# Fitting a nanobody to the UPF0125 protein PCNPT3_07540

How does a binder grip a surface where greasy and polar groups sit side by side? This site on the UPF0125 protein PCNPT3_07540, from Alteromonadales, spans a strand, a helix and neighbouring loops, mixing leucine, valine and proline with glutamate, glutamine and histidine. Covering the nonpolar atoms is favorable, but polar groups that lose their water need new hydrogen-bond partners.

The target sequence is: MSEMIDIEVVYGLPHKQVLLSVSVPEGSSIEQSLHLSGITQHFPQIIISEAKVGIFSRIEKLDYTLKAGDRIEIYRPLTADPKEMRKLRAAKMAQKNK

The starting nanobody is: QVQLVESGGGVVQPGRSLRLSCAASGFTGEVVMMGWYRQAPGKQRELVASIIANDSYKNYADSVKGRFTISRDNSKNTMYLQMNSLKPEDTAVYYCAKFERITGPRLEAYWGQGTQVTVSS

In silico complex, binder last:
Amino acid sequence: MSEMIDIEVVYGLPHKQVLLSVSVPEGSSIEQSLHLSGITQHFPQIIISEAKVGIFSRIEKLDYTLKAGDRIEIYRPLTADPKEMRKLRAAKMAQKNK
Amino acid sequence: QVQLVESGGGVVQPGRSLRLSCAASGFTGEVVMMGWYRQAPGKQRELVASIIANDSYKNYADSVKGRFTISRDNSKNTMYLQMNSLKPEDTAVYYCAKFERITGPRLEAYWGQGTQVTVSS
Repeated sequence: MSEMIDIEVVYGLPHKQVLLSVSVPEGSSIEQSLHLSGITQHFPQIIISEAKVGIFSRIEKLDYTLKAGDRIEIYRPLTADPKEMRKLRAAKMAQKNK
Repeated sequence: QVQLVESGGGVVQPGRSLRLSCAASGFTGEVVMMGWYRQAPGKQRELVASIIANDSYKNYADSVKGRFTISRDNSKNTMYLQMNSLKPEDTAVYYCAKFERITGPRLEAYWGQGTQVTVSS
């Protein structure tokens, strides 16, 4: 039987930050959950299909299957900050190698 | 009293089409998501297609993309699944589901009784 899980979505700009608590069906992907969360109503500039996302500072694919308690982090679309992307990749590689 | 009633299942040959319908009644709250799930013998129930009510975002399982189309008619409180180019692998009981917001972020799932779809040569 399908169960609901609780997850969080976080995104922010320097002047506006939002944390959403969302109930989604078990087995939902990041992409599906972002649509259900209403985050684009807070930040219309987000294009979900192109978003860079992570779970607890780990970069993840939009088709990642969520677990209860996951927090989806939407990274700012700042294409001019490769240092942050290197840090995120390094954190992901450390988690993967464990 | 919430009721979901599926119809349109049956036995068909591979390559044929079926259209499932799900008639809903009795919802008093906000339905935020609706969709079709299926369960084949010995397998877990899986999502086939869904619609997010707010922005009409549609999601499909990879195995049905390009063949199945989910739709709805809000004036009739009816959701549909058009299933084209059916394959034996699509054989399953198909369930419609709707998810109603009850308090804050909490949702409650409602399920229909299921309709059998059998694709065999």

Every structure and binding effect here is computed, and none is measured. In each round, a script edits the working design, meaning the best one so far. Edits are always to the binder, whose binding loops are CDR1, CDR2 and CDR3, and numbering is sequential along each chain rather than following an antibody scheme.

Round 1. I52T and Y57S put small hydroxyl-bearing side chains into CDR2. The starting design has no reliable placement on the target, so what Ile52 and Tyr57 touch is unknown. The variant ranks lower. Its placement is also uncertain, leaving no contacts to explain the result.

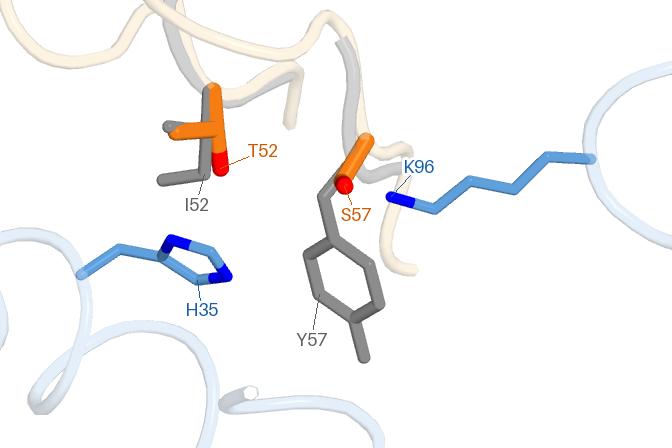
I52T and Y57S near target His35 and Lys96, with the old binder laid onto the new pose, old side chains in gray, new ones in orange and target residues in blue. These views use one predicted model apiece and draw its polar contacts as dashes; a bond that most other predictions lack is treated as absent in the text.

Round 2. M33L in CDR1 joins P105G and L107N in CDR3, replacing three nonpolar residues whose partners are unknown. Predicted affinity decreases. Again, no dependable pose emerges to show why.

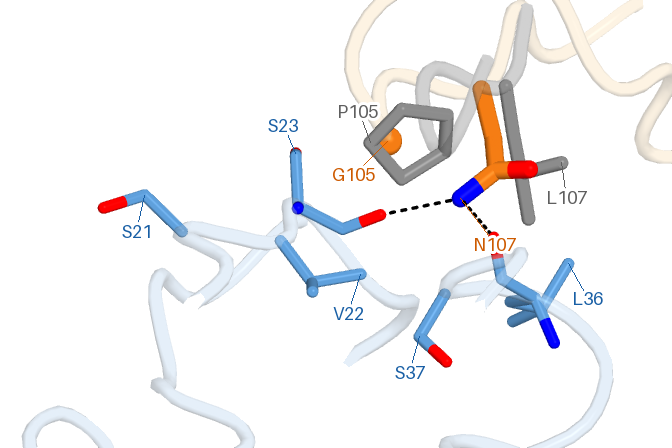
L107N and P105G beside target Ser21, Val22, Ser23, Leu36 and Ser37, with the old binder overlaid.

Round 3. S50M lengthens a CDR2 side chain and R106S removes a positive charge from CDR3, at positions with no established contacts. The pair is expected to hurt binding. The complex remains too uncertain to interpret.

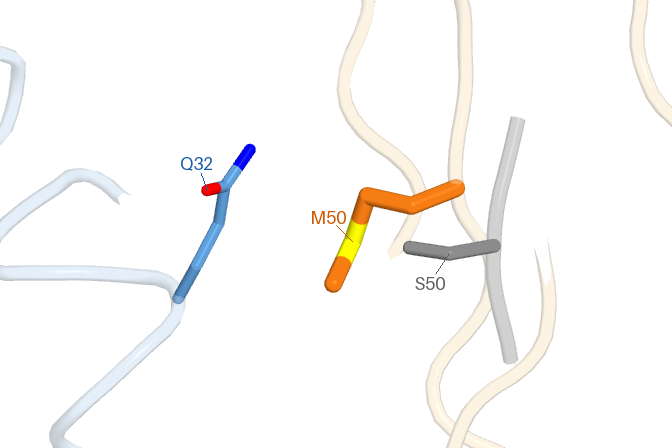
S50M beside target Gln32.

Round 4. S50M now comes with an aromatic ring from I52F and the charge-preserving R106K, still on the unplaced starting design. This version is expected to be a weaker binder, and it offers no trustworthy contacts either.

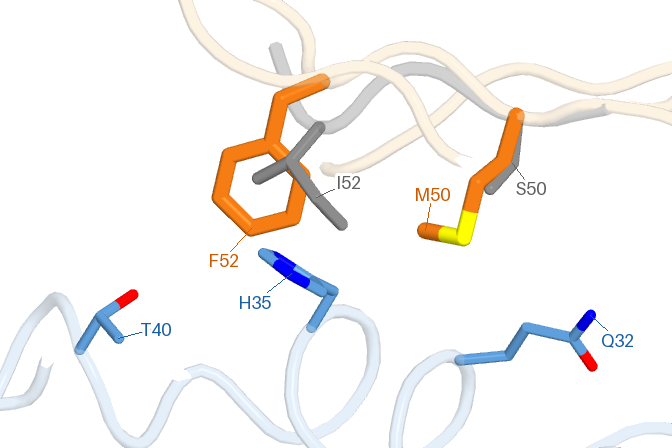
I52F and S50M near target Gln32, His35 and Thr40, with the old binder overlaid.

Round 5. L107Y alone trades a CDR3 leucine of unknown contacts for tyrosine. It ranks lower, with no settled pose to supply a reason. The starting sequence remains the working design.

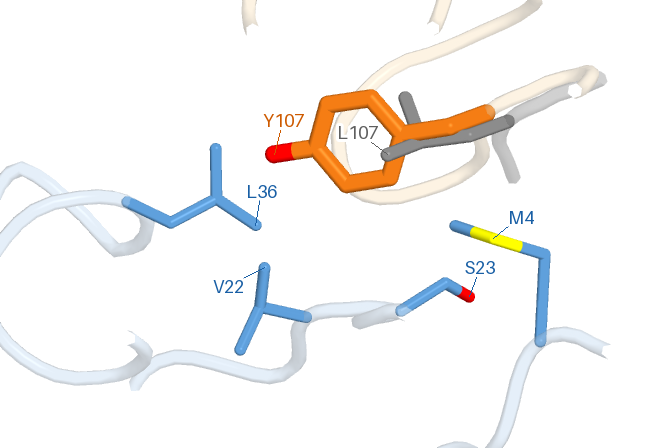
L107Y near target Met4, Val22, Ser23 and Leu36.

Round 6. Y57S removes a CDR2 ring, while G104I gives a CDR3 glycine a branched side chain. Neither old residue has known partners. Predicted affinity increases, and both edits enter the working design. The binder now has a credible pose, with Ser57 against target Glu31 and Ile104 grazing target Leu36, Ser37, Gly38 and Gln41. Isoleucine may stiffen the loop and add nonpolar surface, but neither edit is tested alone.

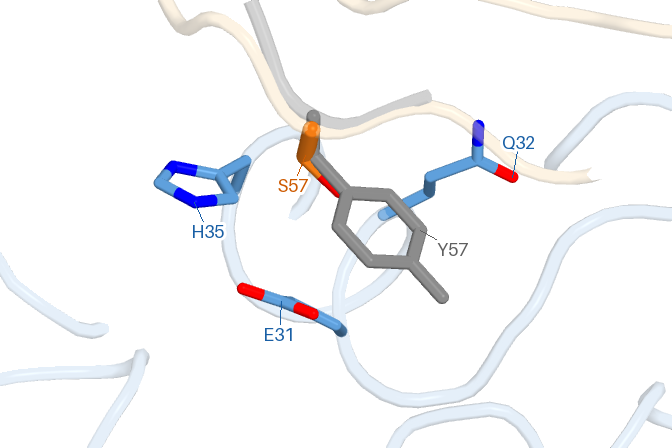
Y57S near target Glu31, Gln32 and His35, with the old binder overlaid.

Round 7. V32I, N59L and L107Y change all three loops. Beforehand, Val32 rests on target Leu36, Asn59 hydrogen-bonds to the backbone of target Gly27, and Leu107 meets target Met4, Pro25 and Leu36. The result is expected to be a much stronger binder, and all three edits are kept. In a shifted pose, Ile32 covers target His35 and Leu36, Leu59 lies against target Glu31, and Tyr107 touches target Ser23 and Leu36 while hydrogen-bonding to the Ser23 backbone. Binder Met33 moves from target Pro25 to His35, and binder Tyr37 trades a hydrogen bond to the backbone of target Glu26 for one to Ser28. The trio probably seats the binder better on the helix. Since L107Y ranks lower alone in round 5, any benefit from it seems to depend on context.

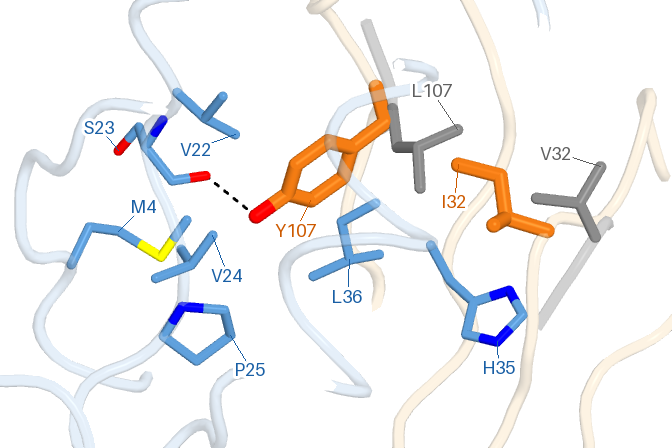
L107Y and V32I near target Met4, Ser23, Pro25, His35 and Leu36, with the old binder overlaid.

Round 8. L59N restores asparagine where leucine leans on target Glu31. Predicted affinity decreases sharply, so Leu59 stays. Asn59 only brushes target Glu31 and Gln32. Binder Met33 loses target His35, and binder Tyr37 loses its hydrogen bond to target Gln32, although binder Ser50 gains one. This reversal isolates position 59 as important. Glutamate and glutamine have nonpolar stems beneath their polar tips, and leucine likely covers these better than asparagine can.

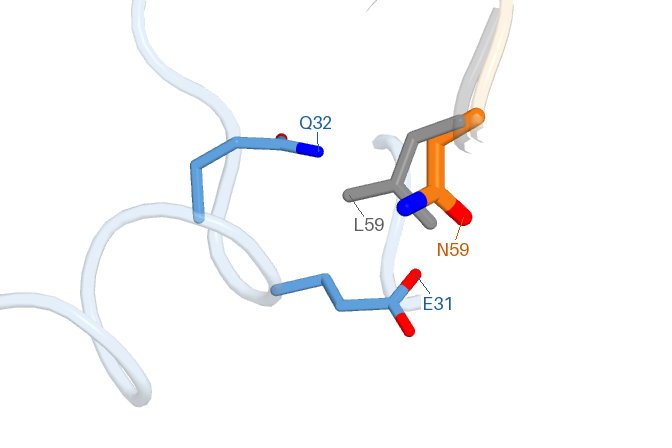
L59N beside target Glu31 and Gln32, with the old binder overlaid.

Round 9. S56G, P105G and Y107N each shrink a side chain. Ser56 has no lasting partner, Pro105 nestles against target Leu20, Val22 and Ser37, and Tyr107 holds target Ser23 and Leu36. The variant ranks far lower. Gly56 skims target Gln95, while Gly105 and Asn107 hydrogen-bond to the backbones of target Ser37 and Leu36, respectively. These bonds probably cannot repay the packing lost with two rings, since they largely replace bonds to water.

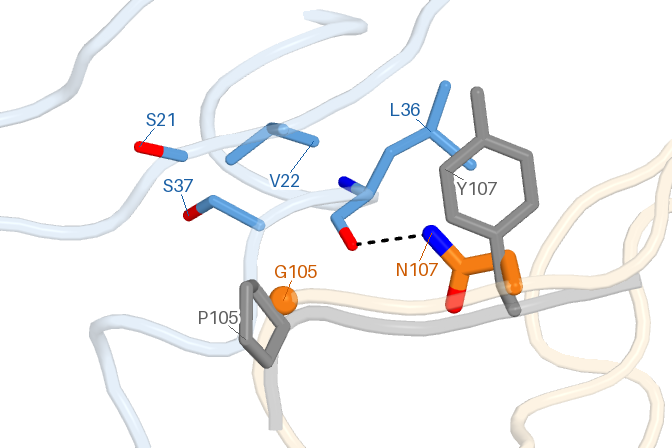
P105G and Y107N near target Ser21, Val22, Leu36 and Ser37, with the old binder overlaid.

Round 10. I52V trims one carbon from a CDR2 residue that rests on target His35. The edit is expected to help binding and joins the working design. Val52 keeps that contact, binder Ser50 gains a hydrogen bond to target Gln32, and binder Lys65 forms a salt bridge with target Asp63. A slightly smaller, still nonpolar side chain may let the surrounding surface settle closer.

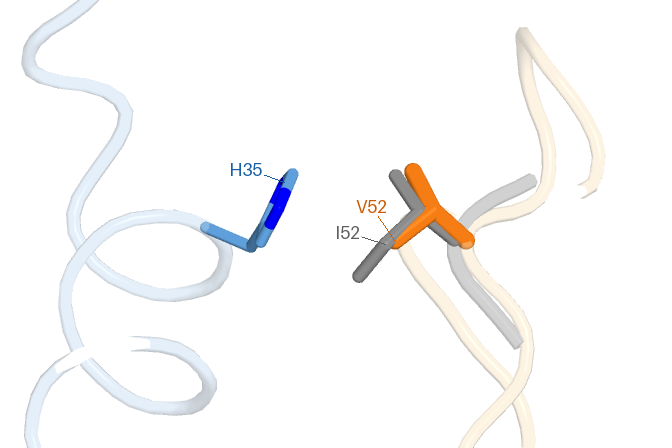
I52V beside target His35, with the old binder overlaid.

Round 11. M33Y, L59T and R101L all alter residues facing the target helix. There, Met33 touches Gln32, His35 and Leu36, Leu59 covers Glu31 and Gln32, and Arg101 hydrogen-bonds to the backbone of His35 and Leu36. This design is expected to be a much weaker binder. It no longer has a reliable pose. Crowding by tyrosine, reduced packing by threonine and loss of arginine's bonds are all plausible causes that cannot be separated here.

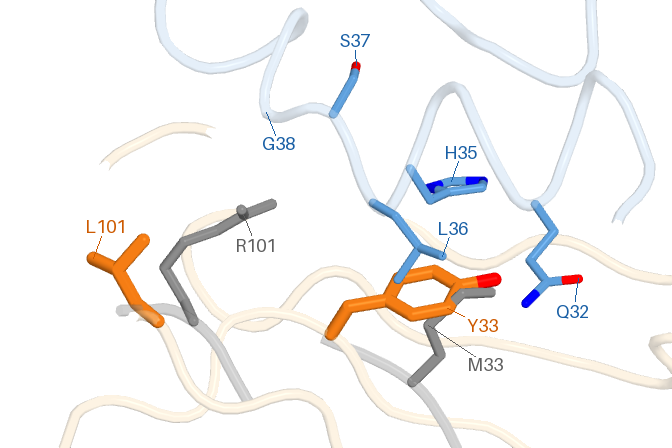
M33Y and R101L near target Gln32, His35, Leu36, Ser37 and Gly38.

Round 12. D55S replaces a CDR2 aspartate lying against target Lys96, and P105G removes the ring beside target Leu20, Val22 and Ser37. Predicted affinity decreases. Ser55 finds no stable partner, and Gly105 makes only glancing contacts. Binder Ile104 leaves target Leu20 and Gly38 for His42, which suggests a loosened CDR3, though losing the charge near Lys96 may also matter.

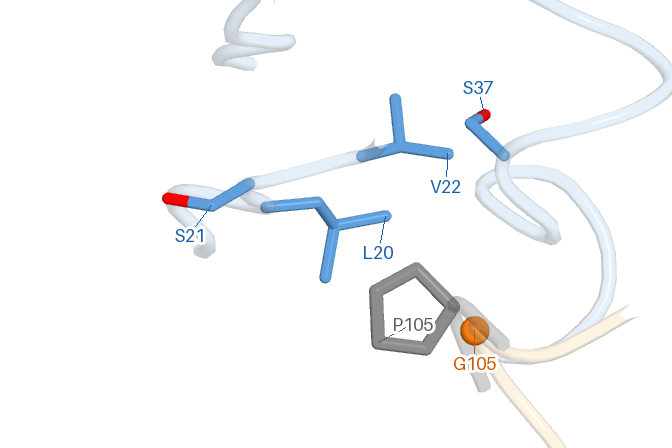
P105G beside target Leu20, Ser21, Val22 and Ser37.

Round 13. P105S changes only the proline that sits on target Leu20, Val22 and Ser37. It is expected to hurt binding. Ser105 makes no persistent contact, and binder Ile104 again loses target Leu20 and Gly38. Proline therefore appears to do two jobs, covering a nonpolar patch and holding its neighbour in place through its rigid backbone.

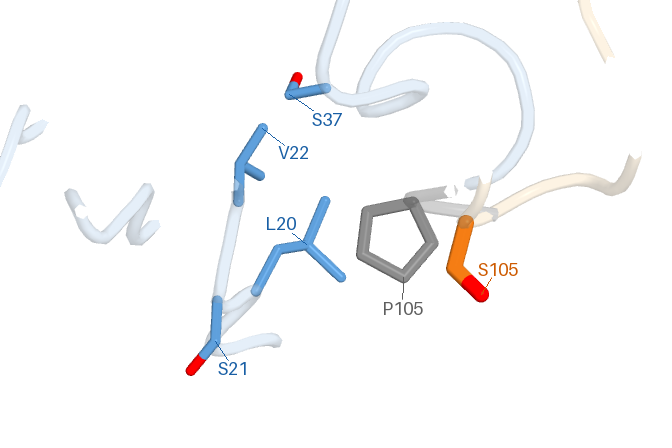
P105S beside target Leu20, Ser21, Val22 and Ser37.

Round 14. R101I replaces the arginine bonded to the backbone of target His35 and Leu36, while P105R puts an arginine where proline meets target Leu20, Val22 and Ser37. The pair ranks far lower. Ile101 has no steady partner, Arg105 merely grazes target His42, and binder Ile32 loses target His35 and Leu36. Isoleucine's side chain cannot donate hydrogen bonds, which likely compounds the loss of proline.

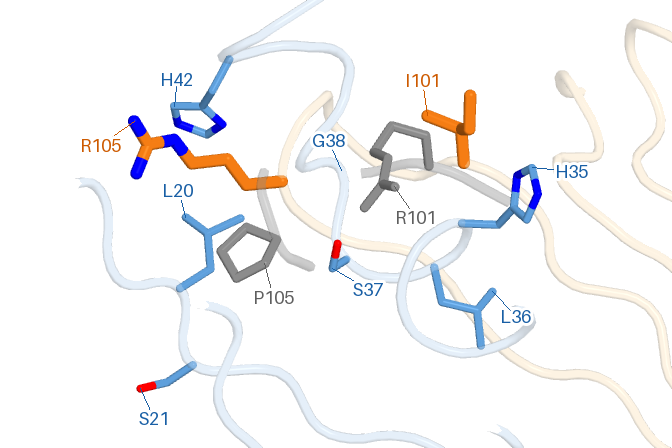
P105R and R101I near target Leu20, His35, Leu36, Ser37 and His42.

Round 15. I104S shrinks the residue touching target Leu20, Gly38 and Gln41, and Y107W enlarges the ring on target Ser23 and Leu36. Predicted affinity decreases steeply. Ser104 hydrogen-bonds to target Gln41. Trp107 spreads over target Met4, Ser23, Val24, Pro25 and Leu36, bonding to the Leu36 backbone instead of Ser23. Elsewhere, binder Ile32, Arg45 and Ser50 lose contacts with target His35, Ser2 and Gln32, respectively. The larger ring may displace the binder, the missing isoleucine may leave a gap, or both.

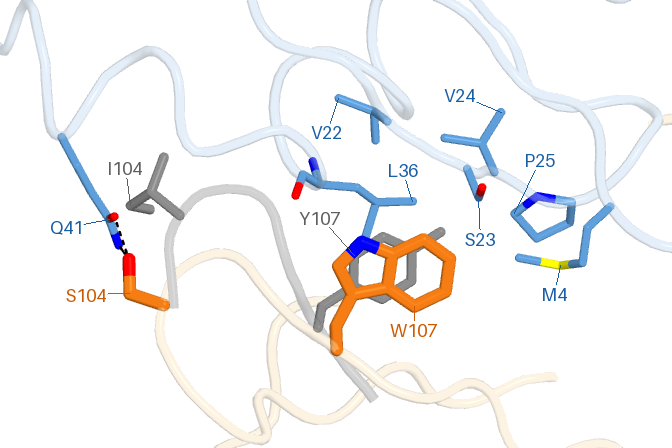
Y107W and I104S near target Met4, Ser23, Val24, Pro25, Leu36 and Gln41.

Round 16. M33V, V52L and N54D alter CDR1 and CDR2. Met33 spans target Gln32, His35 and Leu36, Val52 meets target His35, and Asn54 just reaches target Lys96. The variant is expected to be a weaker binder and is dropped. Leu52 keeps His35, but Val33 loses it, Asp54 has no lasting contact, and binder Ile32 slips off target Leu36. Valine may be too short at position 33, although the other edits could contribute.

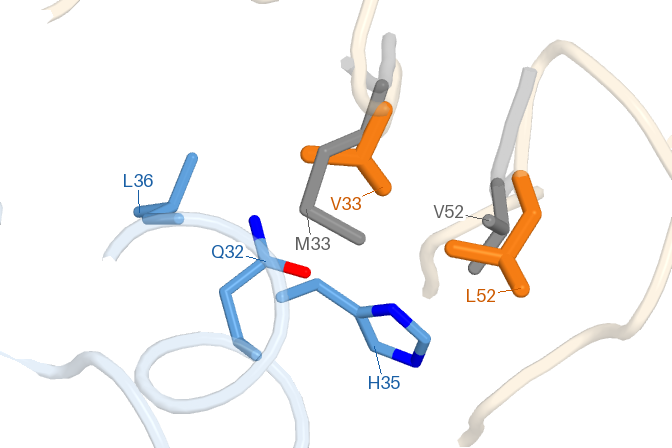
M33V and V52L near target Gln32, His35 and Leu36.

The best design overall is the one from round 10, carrying V32I, I52V, Y57S, N59L, G104I and L107Y. It ranks far higher than the start and has a confidently predicted interface.

Its sequence is: QVQLVESGGGVVQPGRSLRLSCAASGFTGEVIMMGWYRQAPGKQRELVASIVANDSSKLYADSVKGRFTISRDNSKNTMYLQMNSLKPEDTAVYYCAKFERITIPRYEAYWGQGTQVTVSS

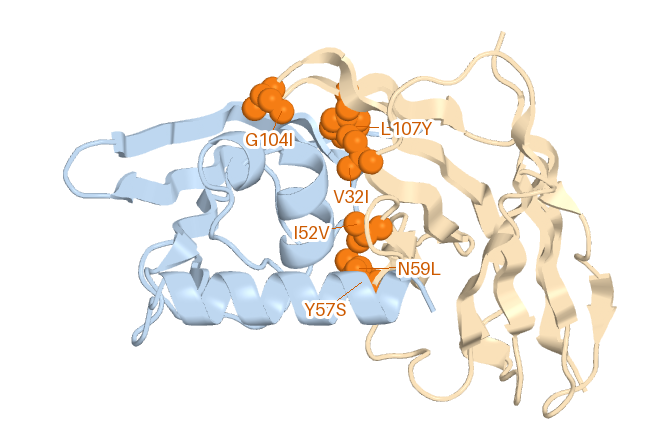
The whole final complex, with the target in pale blue, the binder in pale orange and side chains that differ from the start as orange spheres.

What does this target want from a binder? Along its helix, the predictions favor well-sized nonpolar side chains, even against polar residues. Binder Leu59 covers target Glu31 and Gln32, Ile32 and Met33 cover target His35 and Leu36, and compact Val52 also meets His35. In CDR3, they favor nonpolar Ile104 and rigid Pro105 over target Leu20, with Arg101 and Tyr107 hydrogen-bonding to the target's backbone. The unedited framework contributes too, notably through Tyr37 bonding to target Ser28 and Gln32.

The clearest evidence is for Leu59, Val52 and Pro105, each supported by a single-edit comparison, while the other preferences rest on grouped edits and modelled contacts. The predictions argue against small polar residues at binder positions 59 and 104, against replacing Pro105 or Arg101, and against assuming that a bigger ring or a new hydrogen bond will make up for disturbed packing.